Antibody variants against a DUF3606 domain-containing protein

A helical surface that mixes exposed hydrophobic side chains with charges and backbone polar groups poses a double problem: a binder must cover the greasy parts while finding partners for the polar atoms it takes out of water. The site here was such a surface, on a DUF3606 domain-containing protein from an unclassified Phenylobacterium, and the binder was an antibody Fv. All structures were predicted, and every verdict on binding was computed from their interfaces rather than measured.

Target sequence: MRPDEPKSFDPHEPIDLRNPAKVREMTEKLDCSEDDLVEAVERVGPQPVAVAIFLGRSNALEIGA

Starting design: VH: QITLKESGPTLVKPTQTLTLTCTFSGFSSTDEPVVFSWIRQPPGKALEWLALIFLNDVSFNNPSLKSRLTVTKDTSKNQVVLTMTNMDPVDTATYYCARSYYNLGFDYWGQGTLVTVSS VL: DIQMTQSPSSLSTSVGDRVTITCRASQGIRKNLAWYQQKPGKAPKLLIYEASSLQSGVASRFSGSGSGTDFTFTISSLQPEDVATYFCQQTSSPPTTFGQGTKLEIK

This is the structural model for those sequences.
């Protein structure tokens, strides 16, 4: 059985690496490993836009209009 | 209308520091996922990306040049500034300022400025 | 760093012909690939982003396809104004890198 998809995340909310649910949400959204997410946050900061650009996942963050 | 324009010296001697300024207009840099990059193109050769800077002033330099490059932004002046130390004749190129929406491609470019490094 | 290899390096063909240019990435880049046109003395012009999405204001004869490591850029019917050099760019990971270009000429 597939759980409901997570609700759309707020692209302006900084990524909190201490929150396991947020880390899972972000790794799933950005299709990356936890190690990749941690490295990205360390290199470019916790803003989702910057992390997505660093990982080559910018289209995962587009919200449309 | 969105514009970017590079300004700075066109002739630099070896070992000197190059400072280039990109002045932009026609959009607010505070409300969009806009990223500014510096890119260069030696005569007859491929483009080489140098550095980028985000809205939050986090910057990322090409690792091959990282100790030589500094990129800063002054939103109140609509400017992005590149500083590149220890110039050498191999750094002769046209230097471009460009922007991208996220990292999807550079949709707006300045006209470029040719910088020649020679004695 | 991800290397981008473009083929061919130059191409001469006739108005109305179909043109195909390829780029190969040294490792998988998903669809993080852009195509540019550059005319002498000018900055590049973005044509295609995300491998296949047409940039606003770009003629529909230009298209792109591919995913992973192999990408194709196509001009369905060559026009005189399409004489230029064409580049690909990987946007998957810093440092972003470019192909060496394909010079397109008309016979």

The prefixes H: and L: mark the binder's heavy and light chains, and residues without a prefix belong to the target. Numbering is sequential along each chain and follows no antibody scheme. Each step was made on, and compared with, the best design so far, called the template.

Step 1 put phenylalanine in place of H:Val58, which lay against Val44, and methionine in place of H:Asn103, which touched Ile53 and hydrogen-bonded to Ser58. The variant ranked worse, and the template was unchanged. No reliable pose emerged, so crowding near Val44 and loss of the polar amide both remained conjectures.

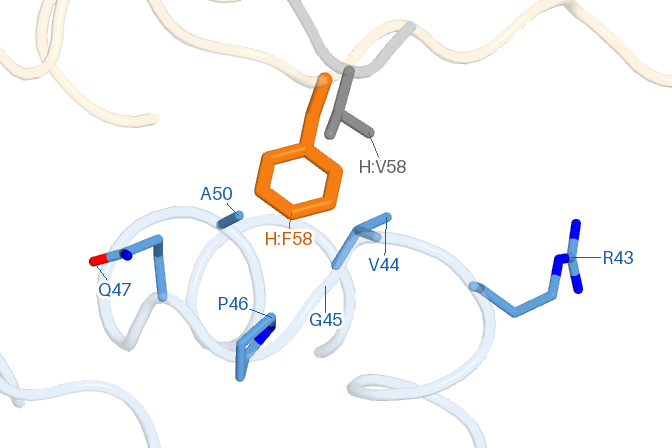
Phenylalanine in place of H:Val58, overlaid on the template's pose near Arg43, Val44 and Gln47, with the old side chain gray, the new one orange and target residues blue. Here and below, any dashes link polar atoms that lie close in one sampled model; only those that persist from model to model count as bonds in the text.

Step 2 tried methionine in place of H:Phe54, a CDR-H2 residue resting on Ala50 and Ile53. Predicted affinity was about the same, and phenylalanine stayed. Methionine reached both partners as well as Val44, suggesting that a long, flexible hydrophobic chain could stand in for the ring.

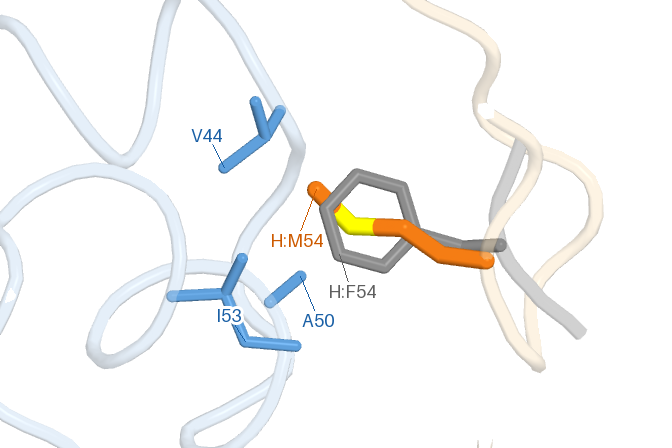
Methionine in place of H:Phe54, with Val44, Ala50 and Ile53.

Step 3 introduced leucine in place of H:Val58, the CDR-H2 neighbor of Val44. It underperformed in silico and was dropped. The complex could not be modelled with confidence, but both variants with a larger residue here had now lost ground, consistent with a preference for compact valine.

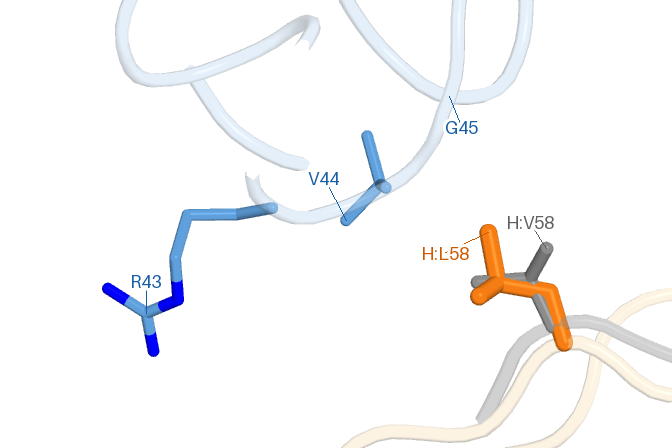
Leucine in place of H:Val58, overlaid on the template's pose beside Arg43, Val44 and Gly45.

Step 4 combined histidine in place of L:Arg30 with threonine in place of L:Glu50. The arginine formed a salt bridge with Asp31 and lay against Arg57 despite their like charges, while the glutamate only grazed Asn59. Predicted affinity decreased, and neither mutation was kept. A lost salt bridge was a plausible cause, though the pose was uncertain and the two effects could not be separated.

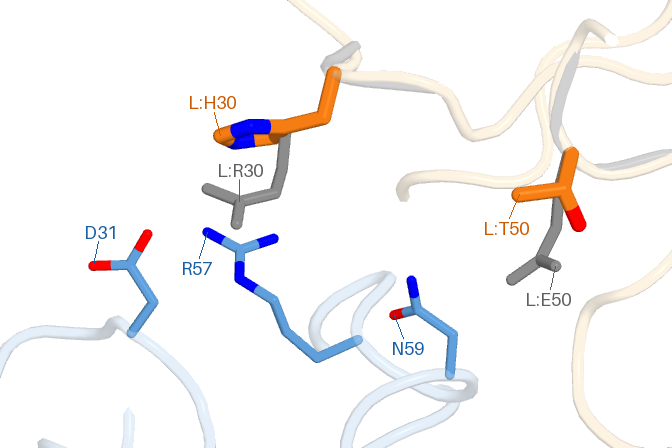
Histidine in place of L:Arg30 and threonine in place of L:Glu50, overlaid on the template's pose near Asp31, Arg57 and Asn59.

Step 5 placed serine in place of L:Arg30, changing only the CDR-L1 partner of Asp31 and Arg57. The variant ranked far worse and was discarded. It gave no trustworthy pose, but a short, neutral serine cannot form a salt bridge, so the attraction to Asp31 had probably outweighed any repulsion from Arg57.

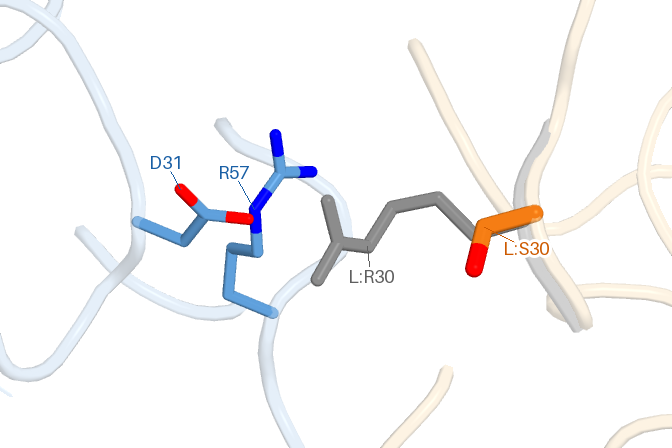
Serine in place of L:Arg30, overlaid on the template's pose with Asp31 and Arg57.

Step 6 put glycine in place of H:Tyr102, whose ring in CDR-H3 leaned on Ser58 and Leu61. This design outperformed the template in silico and replaced it. Glycine scarcely brushed Ile53 and Ser58, but H:Val35 now met Ile53, and H:Asn103 gained contact with Gly56 and a hydrogen bond to the Arg57 backbone. Less bulk or more backbone freedom may have let the neighboring residues settle closer.

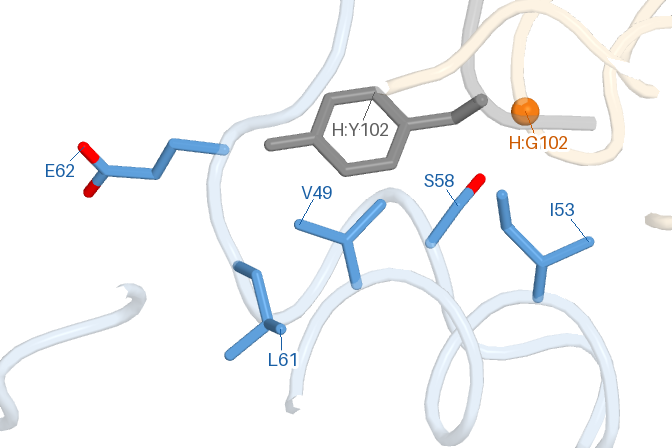
Glycine in place of H:Tyr102, with Ile53, Ser58 and Leu61.

Step 7 paired lysine in place of H:Gly102 with threonine in place of L:Ser92. The glycine had lightly touched Ile53 and Ser58, and the serine shared a backbone-to-backbone hydrogen bond with Gly56. The variant was expected to be a weaker binder and was set aside. It adopted a different pose, with lysine against Phe54 and threonine just reaching Val44 and Ala50. Either added bulk in CDR-H3 or branching in CDR-L3 could have upset the earlier fit.

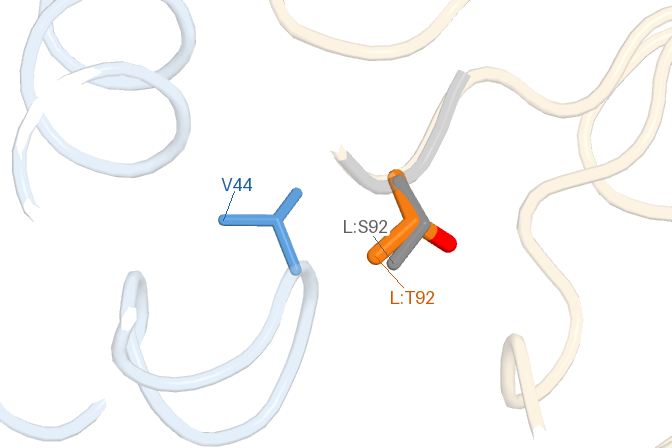
Threonine in place of L:Ser92 near Val44, with the template overlaid on the new pose.

Step 8 tried phenylalanine in place of H:Pro33, a CDR-H1 residue touching Ile63. Predicted affinity increased, and the variant became the template. The ring spread over Val49, Ser58, Leu61 and Glu62, and H:Glu32 came against Val49, although H:Asn103 lost its packing on Ile53 and its hydrogen bonds to the Ile53 and Arg57 backbones in this model. The benefit could have come from the new ring or from releasing proline's constraint on the loop.

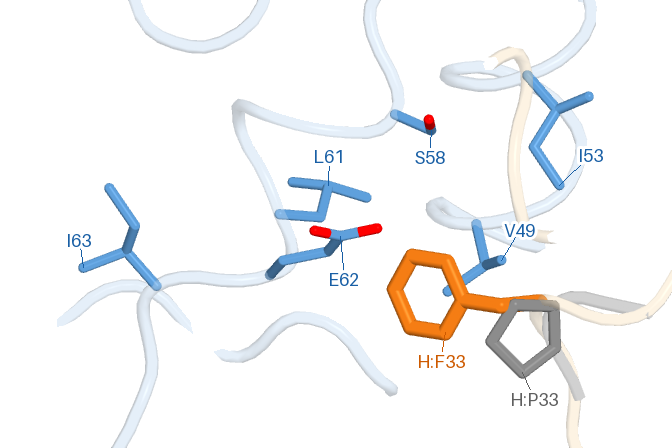
Phenylalanine in place of H:Pro33, with Val49, Ser58, Leu61, Glu62 and Ile63.

Step 9 brought phenylalanine in place of H:Leu55, which had no consistent target contact, and glycine in place of L:Ser93, which grazed Phe54. The design ranked far better, and both mutations entered the template. The new ring lay on Gln47, while glycine only skimmed Ile53 and Phe54. H:Asn56 gained hydrogen bonds to Gln47 and the Val44 backbone, and H:Phe60 reached Val44. CDR-H2 seemed better seated, but neither mutation could be credited alone.

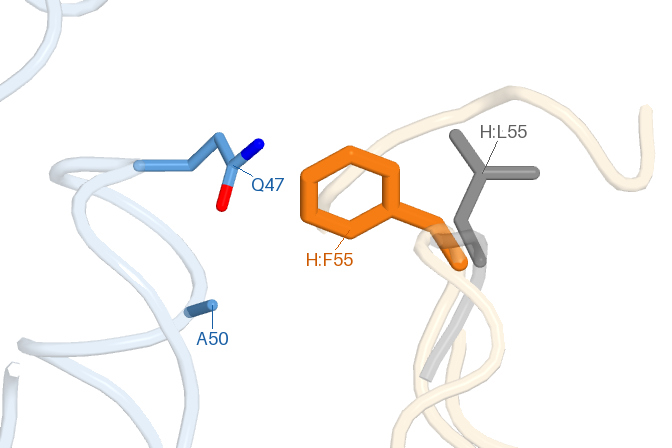
Phenylalanine in place of H:Leu55, with Gln47 and Ala50.

Step 10 used serine in place of L:Asn32, which sat against Gly56 and hydrogen-bonded to its backbone. The ranking hardly moved, so asparagine remained. Serine gave up the packing but preserved the hydrogen bond, probably the more useful of the two interactions.

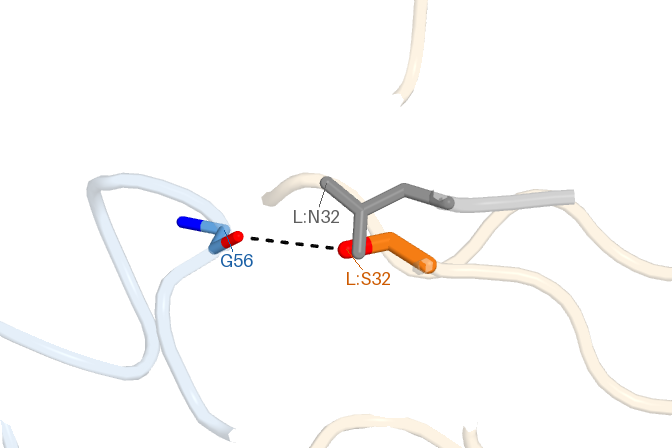
Serine in place of L:Asn32, with Gly56.

Step 11 put glycine in place of H:Phe33, then covering Val49, Ser58 and Leu61. Predicted affinity was essentially unchanged, and the template stood. Glycine made only faint contact with Val49, Ile53 and Ile63. H:Phe55 shifted from Gln47 to Val49, H:Asn103 packed against Ser58, and L:Glu50 lost a hydrogen bond to Asn59. Step 8 may therefore have owed more to removing proline than to adding a ring, unless these rearrangements compensated for the ring's loss.

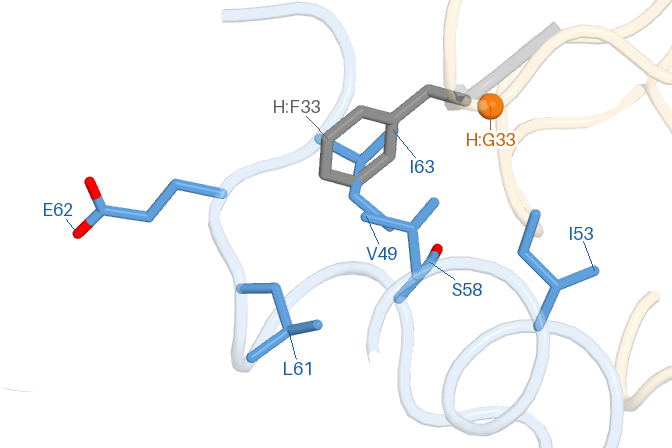
Glycine in place of H:Phe33, with Val49, Ile53, Ser58, Leu61 and Ile63.

Step 12 combined tyrosine in place of H:Glu32, which hydrogen-bonded to His12 and touched Val49, with arginine in place of H:Leu104, which had no stable partner on the target. The variant ranked about level and was not adopted. Tyrosine rested on His12 and Val49, and arginine formed a salt bridge with Glu62. However, L:Glu50 lost its bond to Asn59 and sat near the like charge of Glu62, so gains and costs may have cancelled.

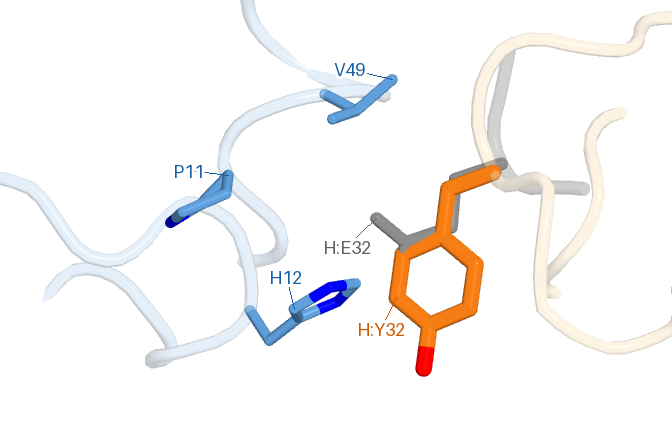
Tyrosine in place of H:Glu32, with Pro11, His12 and Val49.

Step 13 tried leucine in place of H:Phe60, which spanned Arg43, Val44 and Phe54. It performed comparably in silico, leaving the template as it was. Leucine held Val44 and Phe54 but not Arg43, and H:Val35 slipped off Ile53. Covering the two hydrophobic partners appeared sufficient.

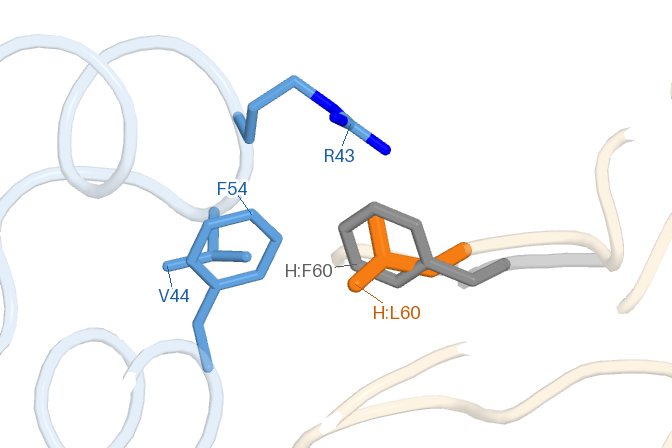
Leucine in place of H:Phe60, with Arg43, Val44 and Phe54.

Step 14 tested isoleucine in place of H:Phe60, against the same three target residues. Predicted affinity again held steady, and phenylalanine was retained. Isoleucine also kept Val44 and Phe54, while L:Asn32 lost its packing against Gly56. Hydrophobic character seemed to matter more here than exact shape.

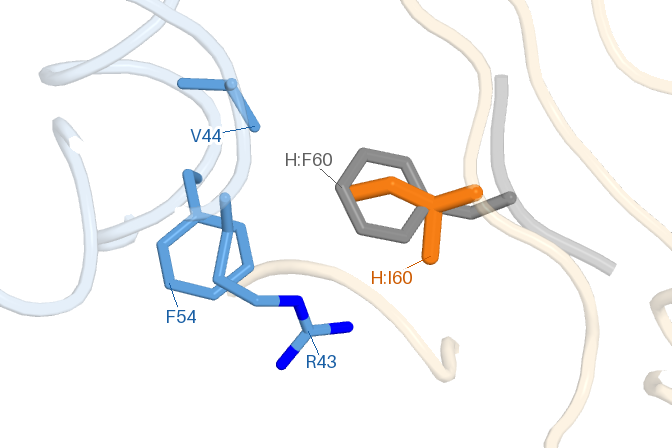
Isoleucine in place of H:Phe60, with Arg43, Val44 and Phe54.

Step 15 introduced tyrosine in place of H:Phe33, which lay over Val49, Ser58 and Leu61, and arginine in place of H:Asn56, which hydrogen-bonded to Gln47 and the Val44 backbone. The pair underperformed in silico and was dropped. Tyrosine contacted Val49, Ser58 and Ile63, and arginine leaned on Gln47 without either hydrogen bond. H:Phe55 also left Gln47, and H:Phe60 left Val44. Losing the asparagine's bonds was a likely cause, though tyrosine could have contributed.

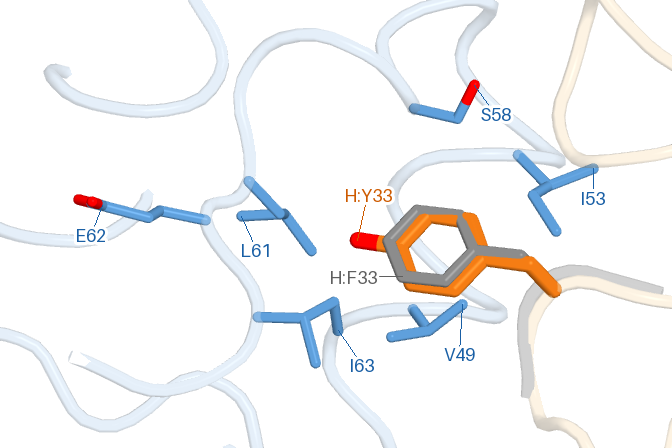
Tyrosine in place of H:Phe33, with Val49, Ser58, Leu61 and Ile63.

Step 16 put valine in place of H:Phe54, which by then covered Val44, Ala50 and Ile53. The variant was expected to be a weaker binder and was not kept. Valine made no lasting target contact, and Gly56 lost both its packing with L:Asn32 and its backbone bond to L:Ser92. Unlike methionine in step 2, valine was probably too short to reach across this hydrophobic patch.

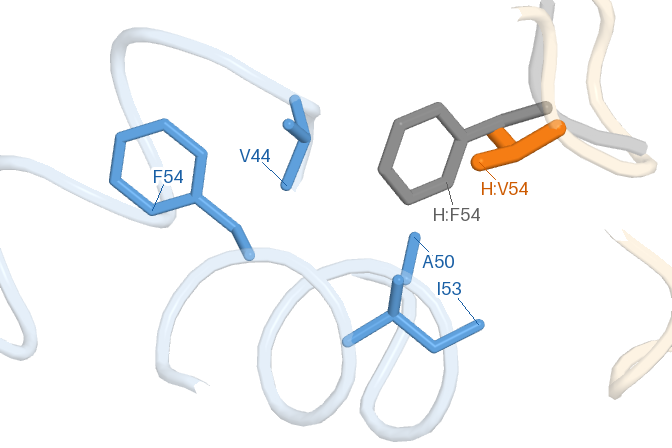
Valine in place of H:Phe54, with Val44, Ala50, Ile53 and the target's Phe54.

Step 17 paired glutamate in place of L:Arg30, the partner of Asp31 and Arg57, with tyrosine in place of L:Asn32, which touched Gly56 and bonded to its backbone. Predicted affinity decreased sharply, and the template stayed. Glutamate only grazed Arg57, and tyrosine lay across Gly56, Arg57 and Asn59 without the hydrogen bond. Heavy-chain contacts shifted too: H:Phe33 reached Pro11 and His12, and Ile53 gained H:Leu104 but lost H:Val35 and a bond from H:Asn103. Reversing the charge near Asp31 was probably costly, in line with step 5, but the tyrosine's share was unknown.

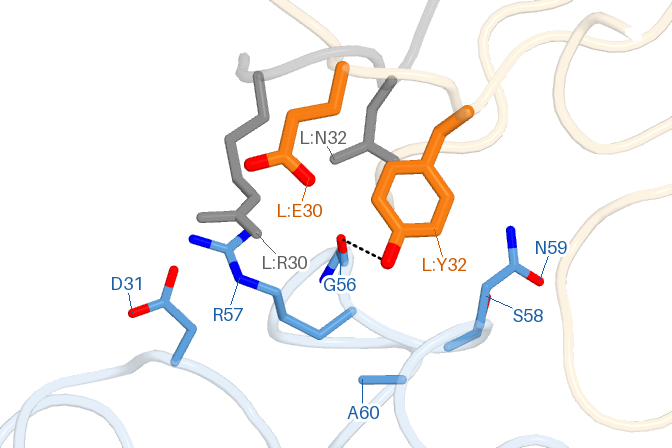
Glutamate in place of L:Arg30 and tyrosine in place of L:Asn32, with Asp31, Gly56, Arg57 and Asn59.

Step 18 combined valine in place of H:Phe54, which covered Val44, Ala50 and Ile53, with glutamine in place of L:Asn32, the partner of Gly56. The variant ranked far worse and was discarded. Valine touched only Ile53, and glutamine kept the hydrogen bond to Gly56 without the packing. The bonds from H:Asn56 to Gln47 and from L:Ser92 to Gly56 disappeared, as did the contact of H:Phe60 with Val44. The drop exceeded that for valine alone, suggesting that the longer amide added a cost in this setting.

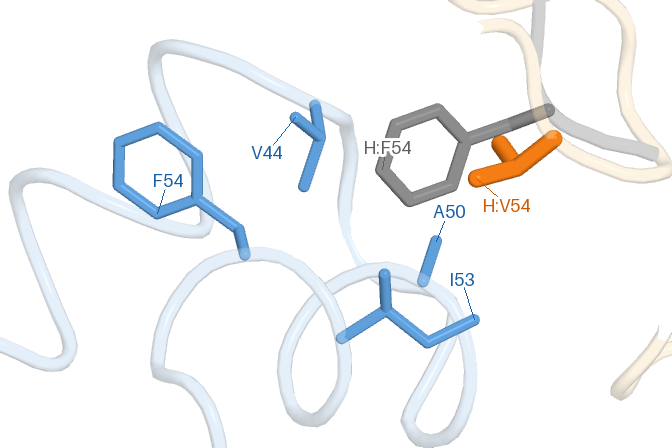
Valine in place of H:Phe54 in the paired variant, with Val44, Ala50 and Ile53.

The best design overall was the template from step 9, which ranked far better than the start. It carried phenylalanine in place of H:Pro33 and H:Leu55, and glycine in place of H:Tyr102 and L:Ser93. Its interface was predicted with confidence, and H:Asn103 again made the contacts that had been missing at step 8.

Final design: VH: QITLKESGPTLVKPTQTLTLTCTFSGFSSTDEFVVFSWIRQPPGKALEWLALIFFNDVSFNNPSLKSRLTVTKDTSKNQVVLTMTNMDPVDTATYYCARSYGNLGFDYWGQGTLVTVSS VL: DIQMTQSPSSLSTSVGDRVTITCRASQGIRKNLAWYQQKPGKAPKLLIYEASSLQSGVASRFSGSGSGTDFTFTISSLQPEDVATYFCQQTSGPPTTFGQGTKLEIK

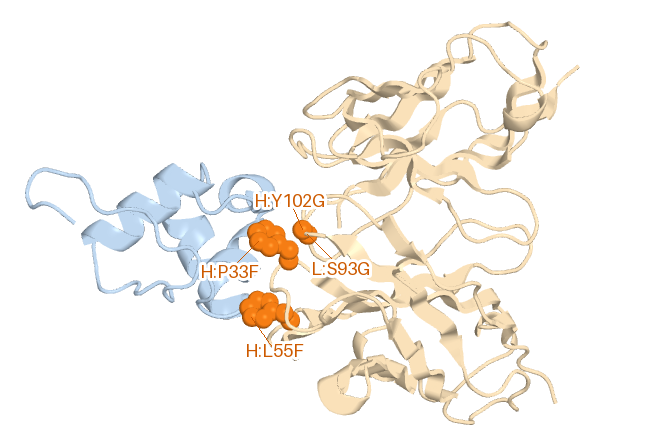
The whole final complex, with the target pale blue, the binder pale orange and side chains that differ from the start as orange spheres.

Overall, the predictions favored hydrophobic cover from CDR-H2 over Val44, Ala50, Ile53 and Phe54. That meant a long side chain such as phenylalanine or methionine at H:54, compact valine at H:58, and phenylalanine, leucine or isoleucine at H:60. They also favored glycine at H:102, phenylalanine or glycine at H:33, and H:Phe55 together with L:Gly93.

Around that patch, the favored designs held L:Arg30 against Asp31 and offered short polar groups to the target's backbone: H:Asn56 to Val44, H:Asn103 to Ile53, Arg57 and Ser58, and asparagine or serine at L:32, along with the L:Ser92 backbone, to Gly56. The predictions argued most clearly against removing L:Arg30, shortening H:Phe54 to valine or enlarging H:Val58. Replacing H:Asn56 or H:Asn103, or putting a larger residue at L:32, also looked unfavorable, though that evidence came only from paired mutations.